# Mutating a Minibinder Against a Clan AA Aspartic Protease

The target was a clan AA aspartic protease from Thermoprotei, or possibly one domain of it.

Target sequence: MVERKYVPVRCFKGDKPSITVTLTNVMGESIELTLRVDTGFDGSVLLDKEMYRKFIVGELPESMWRRFKTLNGYLVMRTAKAVLMIEDKQLETLVLTPNDFEGKNLIGLEVLKELAIMFKEGKATCIMKAE

Starting binder sequence: DEEVDERYVRRLANLSPSQLRQFVRRIRWFLRDTKMTLDELIEFAIEVIRILFPEVSGEEIEEFKEEFRRNASTTEEVFKIFRKILRRLKRRNQ

Co-folded model of the target and the binder:
Amino acid sequence: MVERKYVPVRCFKGDKPSITVTLTNVMGESIELTLRVDTGFDGSVLLDKEMYRKFIVGELPESMWRRFKTLNGYLVMRTAKAVLMIEDKQLETLVLTPNDFEGKNLIGLEVLKELAIMFKEGKATCIMKAE
Amino acid sequence: DEEVDERYVRRLANLSPSQLRQFVRRIRWFLRDTKMTLDELIEFAIEVIRILFPEVSGEEIEEFKEEFRRNASTTEEVFKIFRKILRRLKRRNQ
């Protein structure tokens, strides 16, 4: 197999790893959102309650809501279908919200595994593409 | 539950028949890789109805659940009934 060279196609300025994506709900409506890159999050896209409400029409049955193991037991997250667009890439994904969420909107490993990302010099986060 | 954006409700009430078919087709596409039982798919469809038509009574919701249970034994049949119910509710709101 020939090793490919990767080049940046889009960079996002910031001293914390973040990317800006477009999320589309089942109603066909899109929002643009900056997500913190969190390689310690095993899930897909974690949103605050306000942003999650935009996806409520596509919410899955409660039996299908994602659960994450924590030190205090399981954290059940509300779960809805969405489409994520980054550059020319379109990915089916899940948006998630825990009941008492007060943190940053996150992008986790379930989505990050479909991307090539470089955190450059503590100043930018770049989407990479094979030449 | 949580309040639904009233703009969603108004937009859906004004969909043409072809736009309603496109909406159901988009939902089917969004769910194509989601493994759901028939009961889970029916629950999903009922929740969409509740959100989009908040004026529908709990009694009417139970009638819709019964319509699904009696008449749908496949995913395709669930989506056909779902579209039929949405169309009836849309006409009622015009």

All structures and effects on binding described here were computed predictions, not measurements.

## 1. F44W and V48G

With F44W and V48G in the starting binder, the modelled interaction got far weaker. Binder Phe44 had lain along the target loop from Gly58 to Pro61, with binder Val48 against target Val57. The candidate could not be placed reliably on the target. Tryptophan may have been too bulky, or glycine may have loosened the binder's second helix. The starting design was kept.

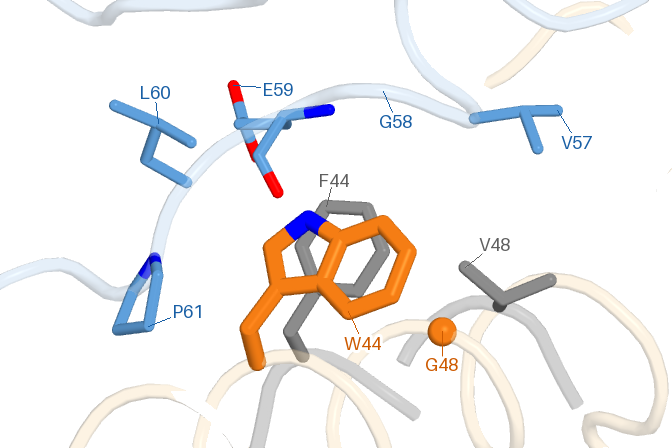
Binder mutations F44W and V48G beside target Val57 to Pro61, with old side chains gray, new ones orange and target residues blue. Here and below, any dashes link polar atoms that lie close in one sampled model; the text counts only contacts that most of the models share.

## 2. R11S and R26V

The candidate carrying R11S and R26V ranked far worse than the starting design and was dropped. Binder Arg11 had formed a salt bridge with target Glu29. Binder Arg26 had rested against target Val26, Met27 and Gly28, donating a hydrogen bond to the Val26 backbone. Both replacements were short and uncharged, but with no dependable model of the complex, neither could be singled out.

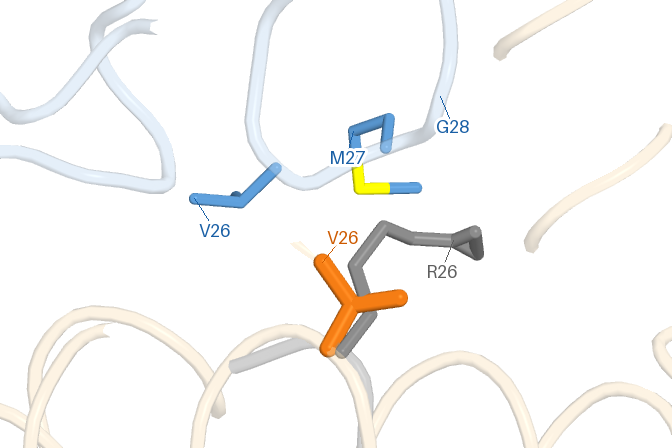
Binder mutation R26V near target Val26, Met27 and Gly28, with the candidate superimposed on the earlier design's pose.

## 3. R11E and V48A

R11E and V48A left computed binding essentially unchanged. Reversing the charge at binder position 11 removed the salt bridge to target Glu29, and binder Ala48 only grazed target Val57. The bridge therefore seemed dispensable here, which cast suspicion on R26V in the previous candidate. The starting design remained the best design so far.

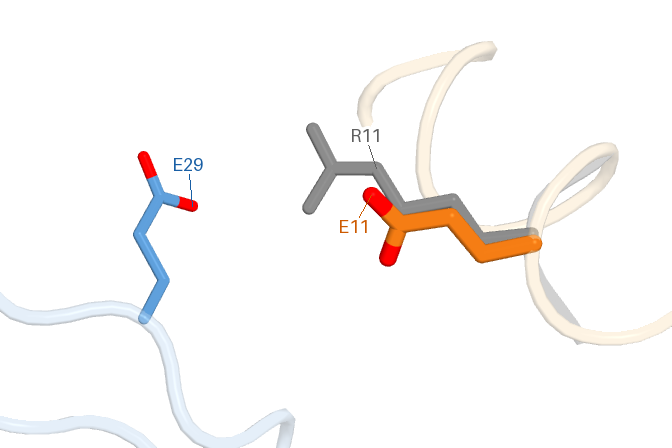
Binder mutation R11E beside target Glu29.

## 4. E47N and V48I

Together, E47N and V48I were predicted to boost binding. Binder Ile48 kept the contact with target Val57, and its extra carbon may have filled that nonpolar spot better. Binder Asn47 brushed target Glu59, where the old glutamate had made no lasting contact, so removing a nearby negative charge may also have helped. Binder Tyr8 gained contact with Val57, while binder Leu12 left target Met27. Both mutations were carried forward in the new best design so far.

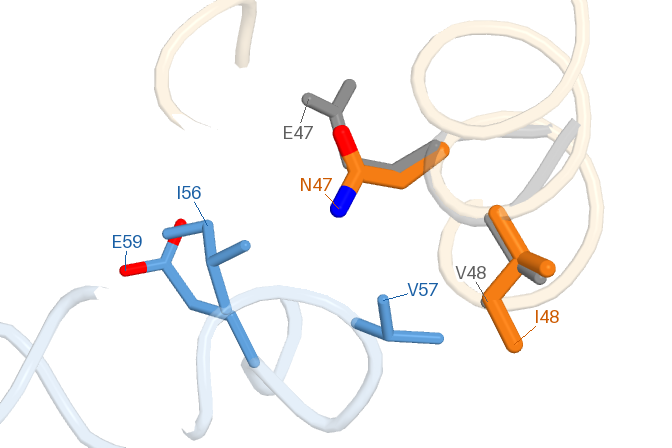
Binder mutations V48I and E47N near target Ile56, Val57 and Glu59.

## 5. E2D, R32S and D33S

After E2D, R32S and D33S, the candidate ranked about level with the best design so far. Binder Asp33 had sat close to the like charge of target Glu92. Ser33 replaced that pairing with hydrogen bonds, and binder Ser32 bonded to Glu92 through its backbone. Binder Asp2 just reached target Arg53. The more complementary chemistry brought no net gain, and the mutations were not adopted.

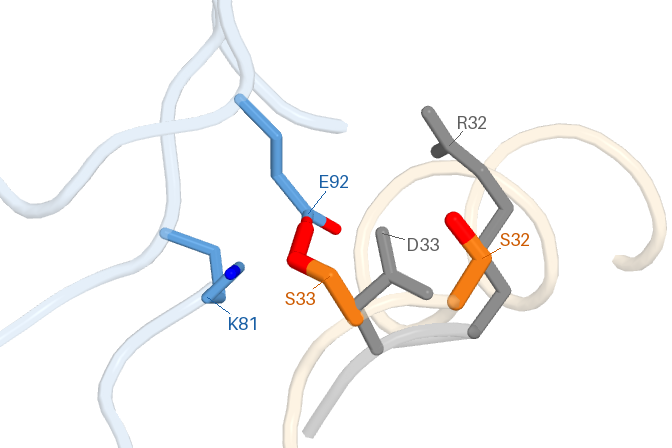
Binder mutations D33S and R32S near target Lys81 and Glu92.

## 6. E3T, V4L and F30E

Computed binding went down sharply with E3T, V4L and F30E, and the candidate was discarded. Binder Phe30 had nestled among target Thr24 to Val26 and Lys81 to Val83. Glu30 made only a backbone hydrogen bond to Lys81. Trading a well-surrounded ring for a charged group was the likeliest cause. However, binder Thr3 also lost the old glutamate's contact with target Arg53 and its salt bridge to Arg78, while binder Leu4 picked up target Lys54.

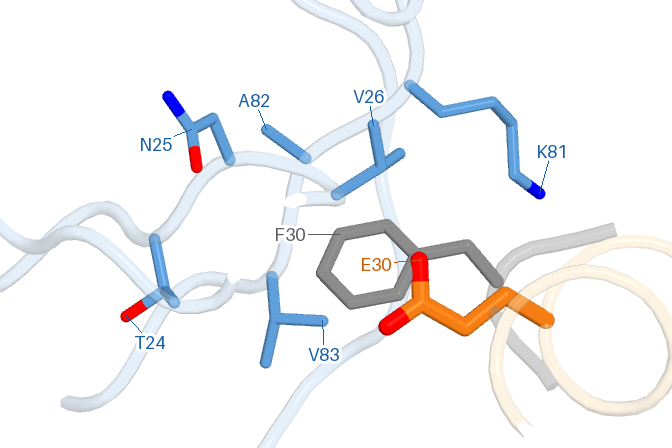
Binder mutation F30E among target Thr24, Asn25, Val26, Lys81, Ala82 and Val83.

## 7. E2D, D33S and L52F

The candidate with E2D, D33S and L52F was predicted to bind more tightly. Binder Leu52 had hardly reached target Val57, whereas the larger Phe52 met both Val57 and Met27. Binder Ser33 again hydrogen-bonded to target Glu92, and Asp2 made no stable contact. Binder Arg7 and Tyr8 lost polar contacts.

E2D and D33S had brought no gain in candidate 5, so the added hydrophobic contact of Phe52 was a plausible explanation, although that candidate had also lacked Arg32. All three mutations passed into the new best design so far.

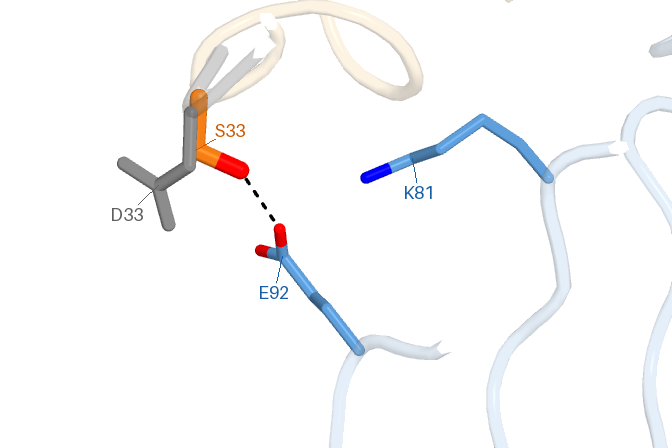
Binder mutation D33S near target Lys81 and Glu92.

## 8. Y8H, R32K and I51E

Y8H, R32K and I51E made the modelled interaction much weaker and were not kept. Binder Lys32 preserved the salt bridge that Arg32 now made with target Glu92. Binder His8 lost the tyrosine's contact with target Val57. Binder Ile51 had covered target Ile56 and Val57, but Glu51 reached only Ile56. Placing a carboxylate against this hydrophobic patch was probably costly, though it was not tested alone.

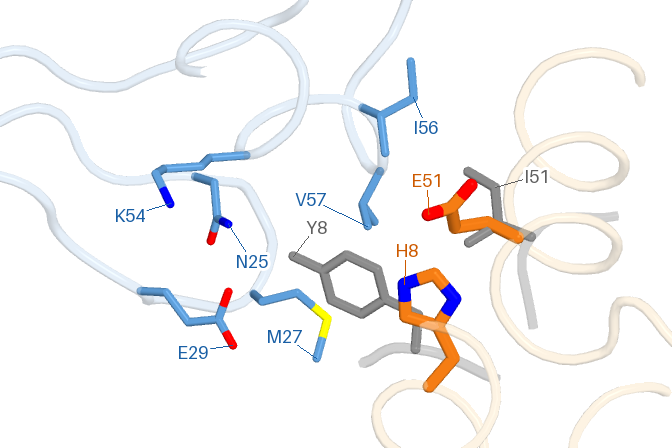
Binder mutations Y8H and I51E, with target residues including Met27, Ile56 and Val57.

## 9. Y8F, L31V and N93A

Y8F, L31V and N93A had little effect on predicted binding, so the best design so far stood. Binder Phe8 contacted target Ile56 as well as Val57, suggesting that the tyrosine hydroxyl was unnecessary. Binder Val31, like the leucine before it, only skimmed target Lys81, and binder position 93 stayed out of contact.

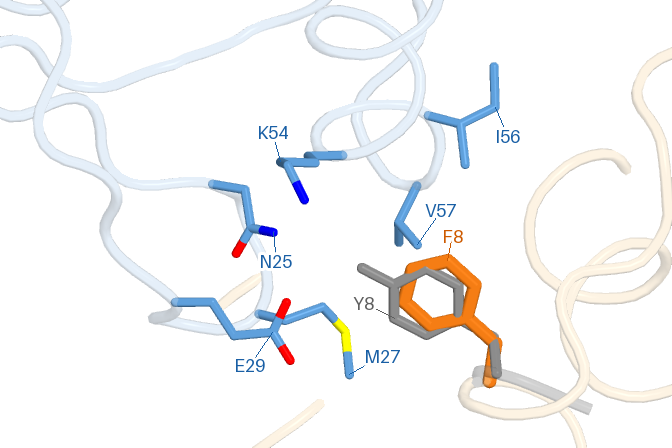
Binder mutation Y8F, with target residues including Lys54, Ile56 and Val57.

## 10. T34L and F64H

With T34L and F64H, the modelled interaction was about as strong as before. Binder Thr34 had hydrogen-bonded to target Lys81, whereas Leu34 leaned against Lys81 and Leu60. Nonpolar contact may have compensated for the lost bond. Binder position 64 made no persistent contact in either form. Neither mutation was retained.

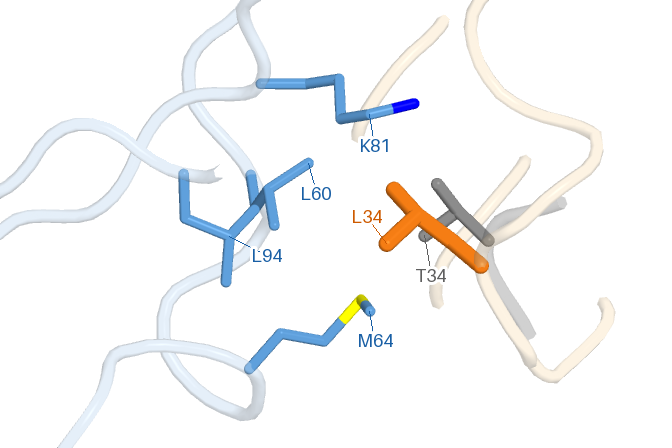
Binder mutation T34L near target Leu60, Met64, Lys81 and Leu94.

## 11. R11E, F23V and E40A

The combination of R11E, F23V and E40A ranked worse and was set aside. Binder Glu40 had lain against target Pro61 and Met64 and hydrogen-bonded to Ser63. Ala40 lost the bond and most of that contact. Binder Val23 still met target Met27, though with a smaller side chain, and binder Glu11 sat near the like charge of target Glu29. Because R11E had been tolerated in candidate 3, the shortened side chains were the stronger suspects.

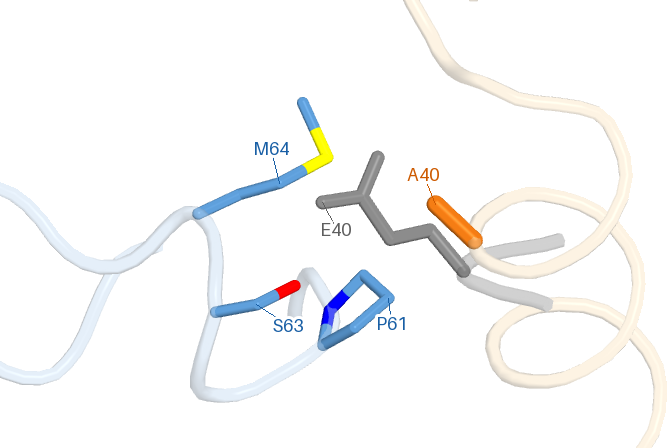
Binder mutation E40A beside target Pro61, Ser63 and Met64.

## 12. R26E and K35F

R26E and K35F were predicted to diminish binding greatly, and the best design so far was unchanged. Binder Glu26 lost the arginine's contacts with target Val26 and Met27, while binder Phe35 remained as marginal to target Met64 as the lysine had been. Taken with candidate 2, this suggested that the target loop suited arginine, whose long side chain offers both a nonpolar surface and hydrogen-bond donors.

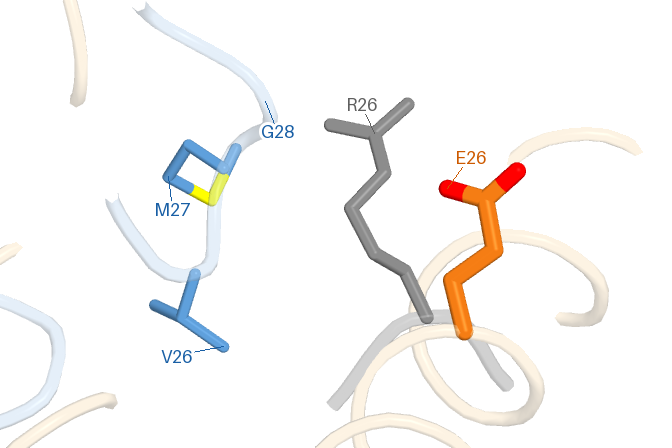
Binder mutation R26E beside target Val26, Met27 and Gly28.

## 13. R7Q, Y8T and R11K

Computed binding held steady with R7Q, Y8T and R11K, which were not carried forward. Binder Gln7 removed a positive charge from near target Lys54, and binder Lys11 maintained the salt bridge to target Glu29. Binder Thr8 made only slight contact with target Val57. A ring at position 8 thus seemed optional, pointing further toward I51E as the problem in candidate 8.

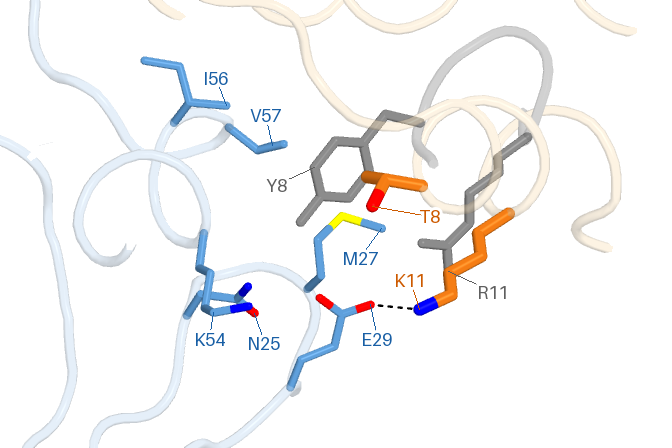
Binder mutations Y8T and R11K, with target residues including Glu29, Lys54 and Val57.

## 14. E40W and F44Y

Introducing E40W and F44Y gave a candidate that ranked far worse and was rejected. No reliable bound arrangement emerged. Binder Glu40 and Phe44, one helical turn apart, had together covered the target from Gly58 to Pro61, along with Ser63 and Met64. That fit may have left little room for a tryptophan or an added hydroxyl.

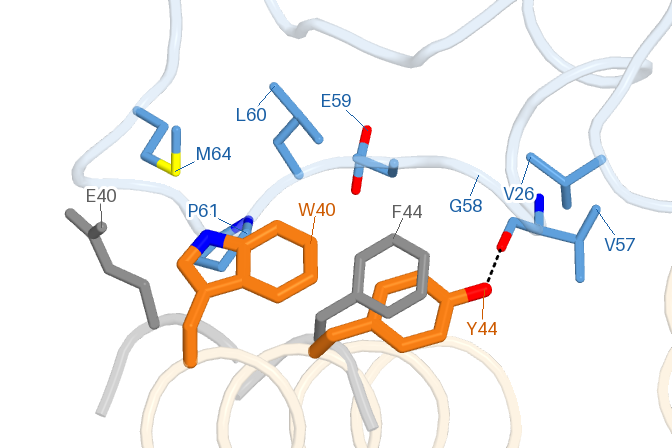
Binder mutations E40W and F44Y, with target residues including Gly58 to Pro61 and Met64.

## 15. R11L, T34E and E40W

A candidate bearing R11L, T34E and E40W was predicted to bind far more weakly and was not kept. Its position on the target was uncertain. The replaced binder residues had all made polar contacts: Arg11 with target Glu29, Thr34 with Lys81, and Glu40 with Ser63. Since positions 11 and 34 had tolerated other changes, E40W, shared with candidate 14, was the likeliest cause.

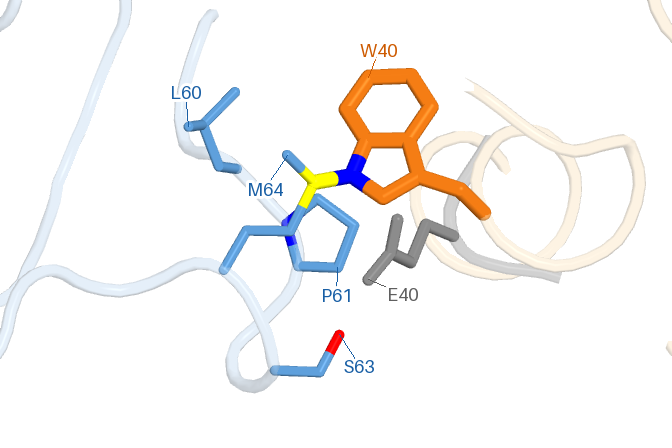
Binder mutation E40W near target Leu60, Pro61, Ser63 and Met64.

## 16. R11Q, R32W and I48L

Computed binding went down with R11Q, R32W and I48L, leaving the best design so far in place. Binder Gln11 gave up the salt bridge to target Glu29, and binder Trp32 exchanged the bridge to target Glu92 for a hydrogen bond. Binder Leu48 still met target Val57, but binder Ile51 lost target Ile56 and binder Phe44 lost target Pro61. Both bridges had seemed expendable before, so their joint loss or a subtle shift in packing may have mattered.

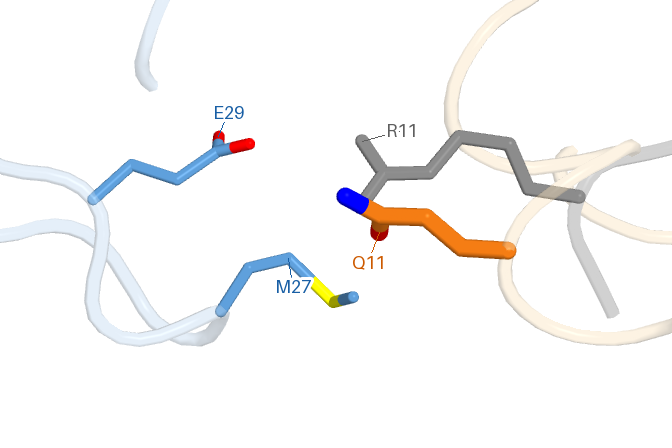
Binder mutation R11Q near target Met27 and Glu29.

## 17. R7Y, L31D and F44V

R7Y, L31D and F44V weakened the modelled interaction greatly and were not adopted. Binder Val44 contacted target Val26 instead of the stretch from Gly58 to Pro61. Binder Tyr7 grazed target Glu29, binder Asp31 lost the leucine's slight contact with target Lys81, and binder Arg32 lost its bridge to target Glu92. Losing the Phe44 ring probably mattered most, given how much of the loop it had covered.

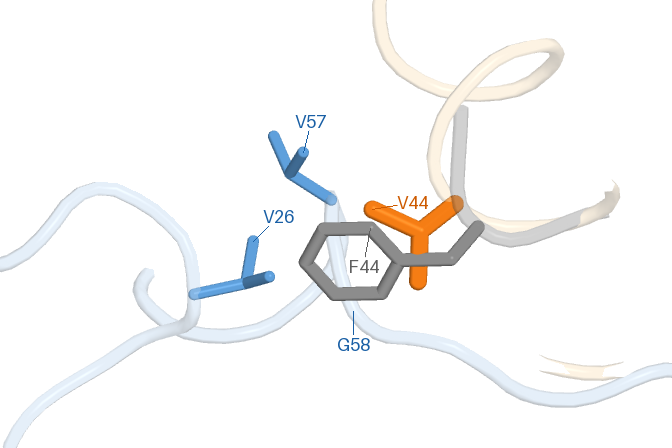
Binder mutation F44V near target Val26, Val57 and Gly58, with the old binder superimposed on the new pose.

## The resulting design

Candidate 7 was the best overall. It carried E2D, D33S, E47N, V48I and L52F, ranked far better than the starting design, and had a confidently predicted interface.

Final binder sequence: DDEVDERYVRRLANLSPSQLRQFVRRIRWFLRSTKMTLDELIEFAINIIRIFFPEVSGEEIEEFKEEFRRNASTTEEVFKIFRKILRRLKRRNQ

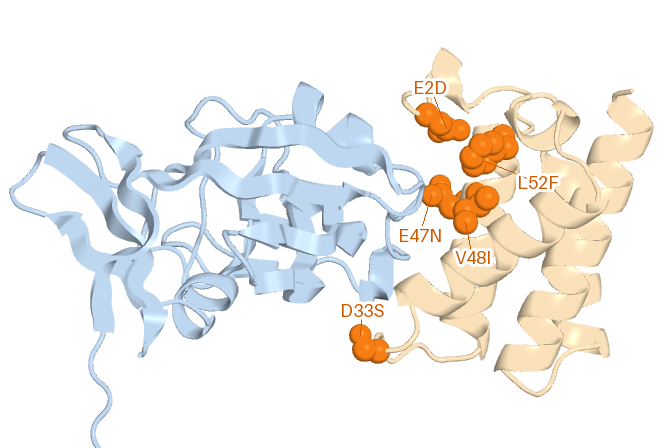
The final complex, with the target pale blue, the binder pale orange and side chains that differ from the start as orange spheres.

## What the predictions favored

The predictions favored a largely hydrophobic interface, although mutations always came in groups and individual roles remained inferences. Binder Phe30 occupied the site around target Val26 and Val83, and Phe44 covered Gly58 to Pro61. Binder Ile48, Ile51 and Phe52 surrounded target Val57, with Phe52 joining Phe23 at target Met27.

Among the binder's polar residues, the predictions favored the long Arg26 beside target Val26 and Met27, and Glu40 beside target Pro61, Ser63 and Met64. Ser33 offered target Glu92 a hydrogen bond in place of a like charge. Binder positions 8, 11 and 34 were more permissive.

The changes to avoid were those seen in candidates with much weaker predicted binding: glutamate at binder position 30 or 51, valine or glutamate at 26, tryptophan at 40, glycine at 48, and larger or smaller replacements for Phe44.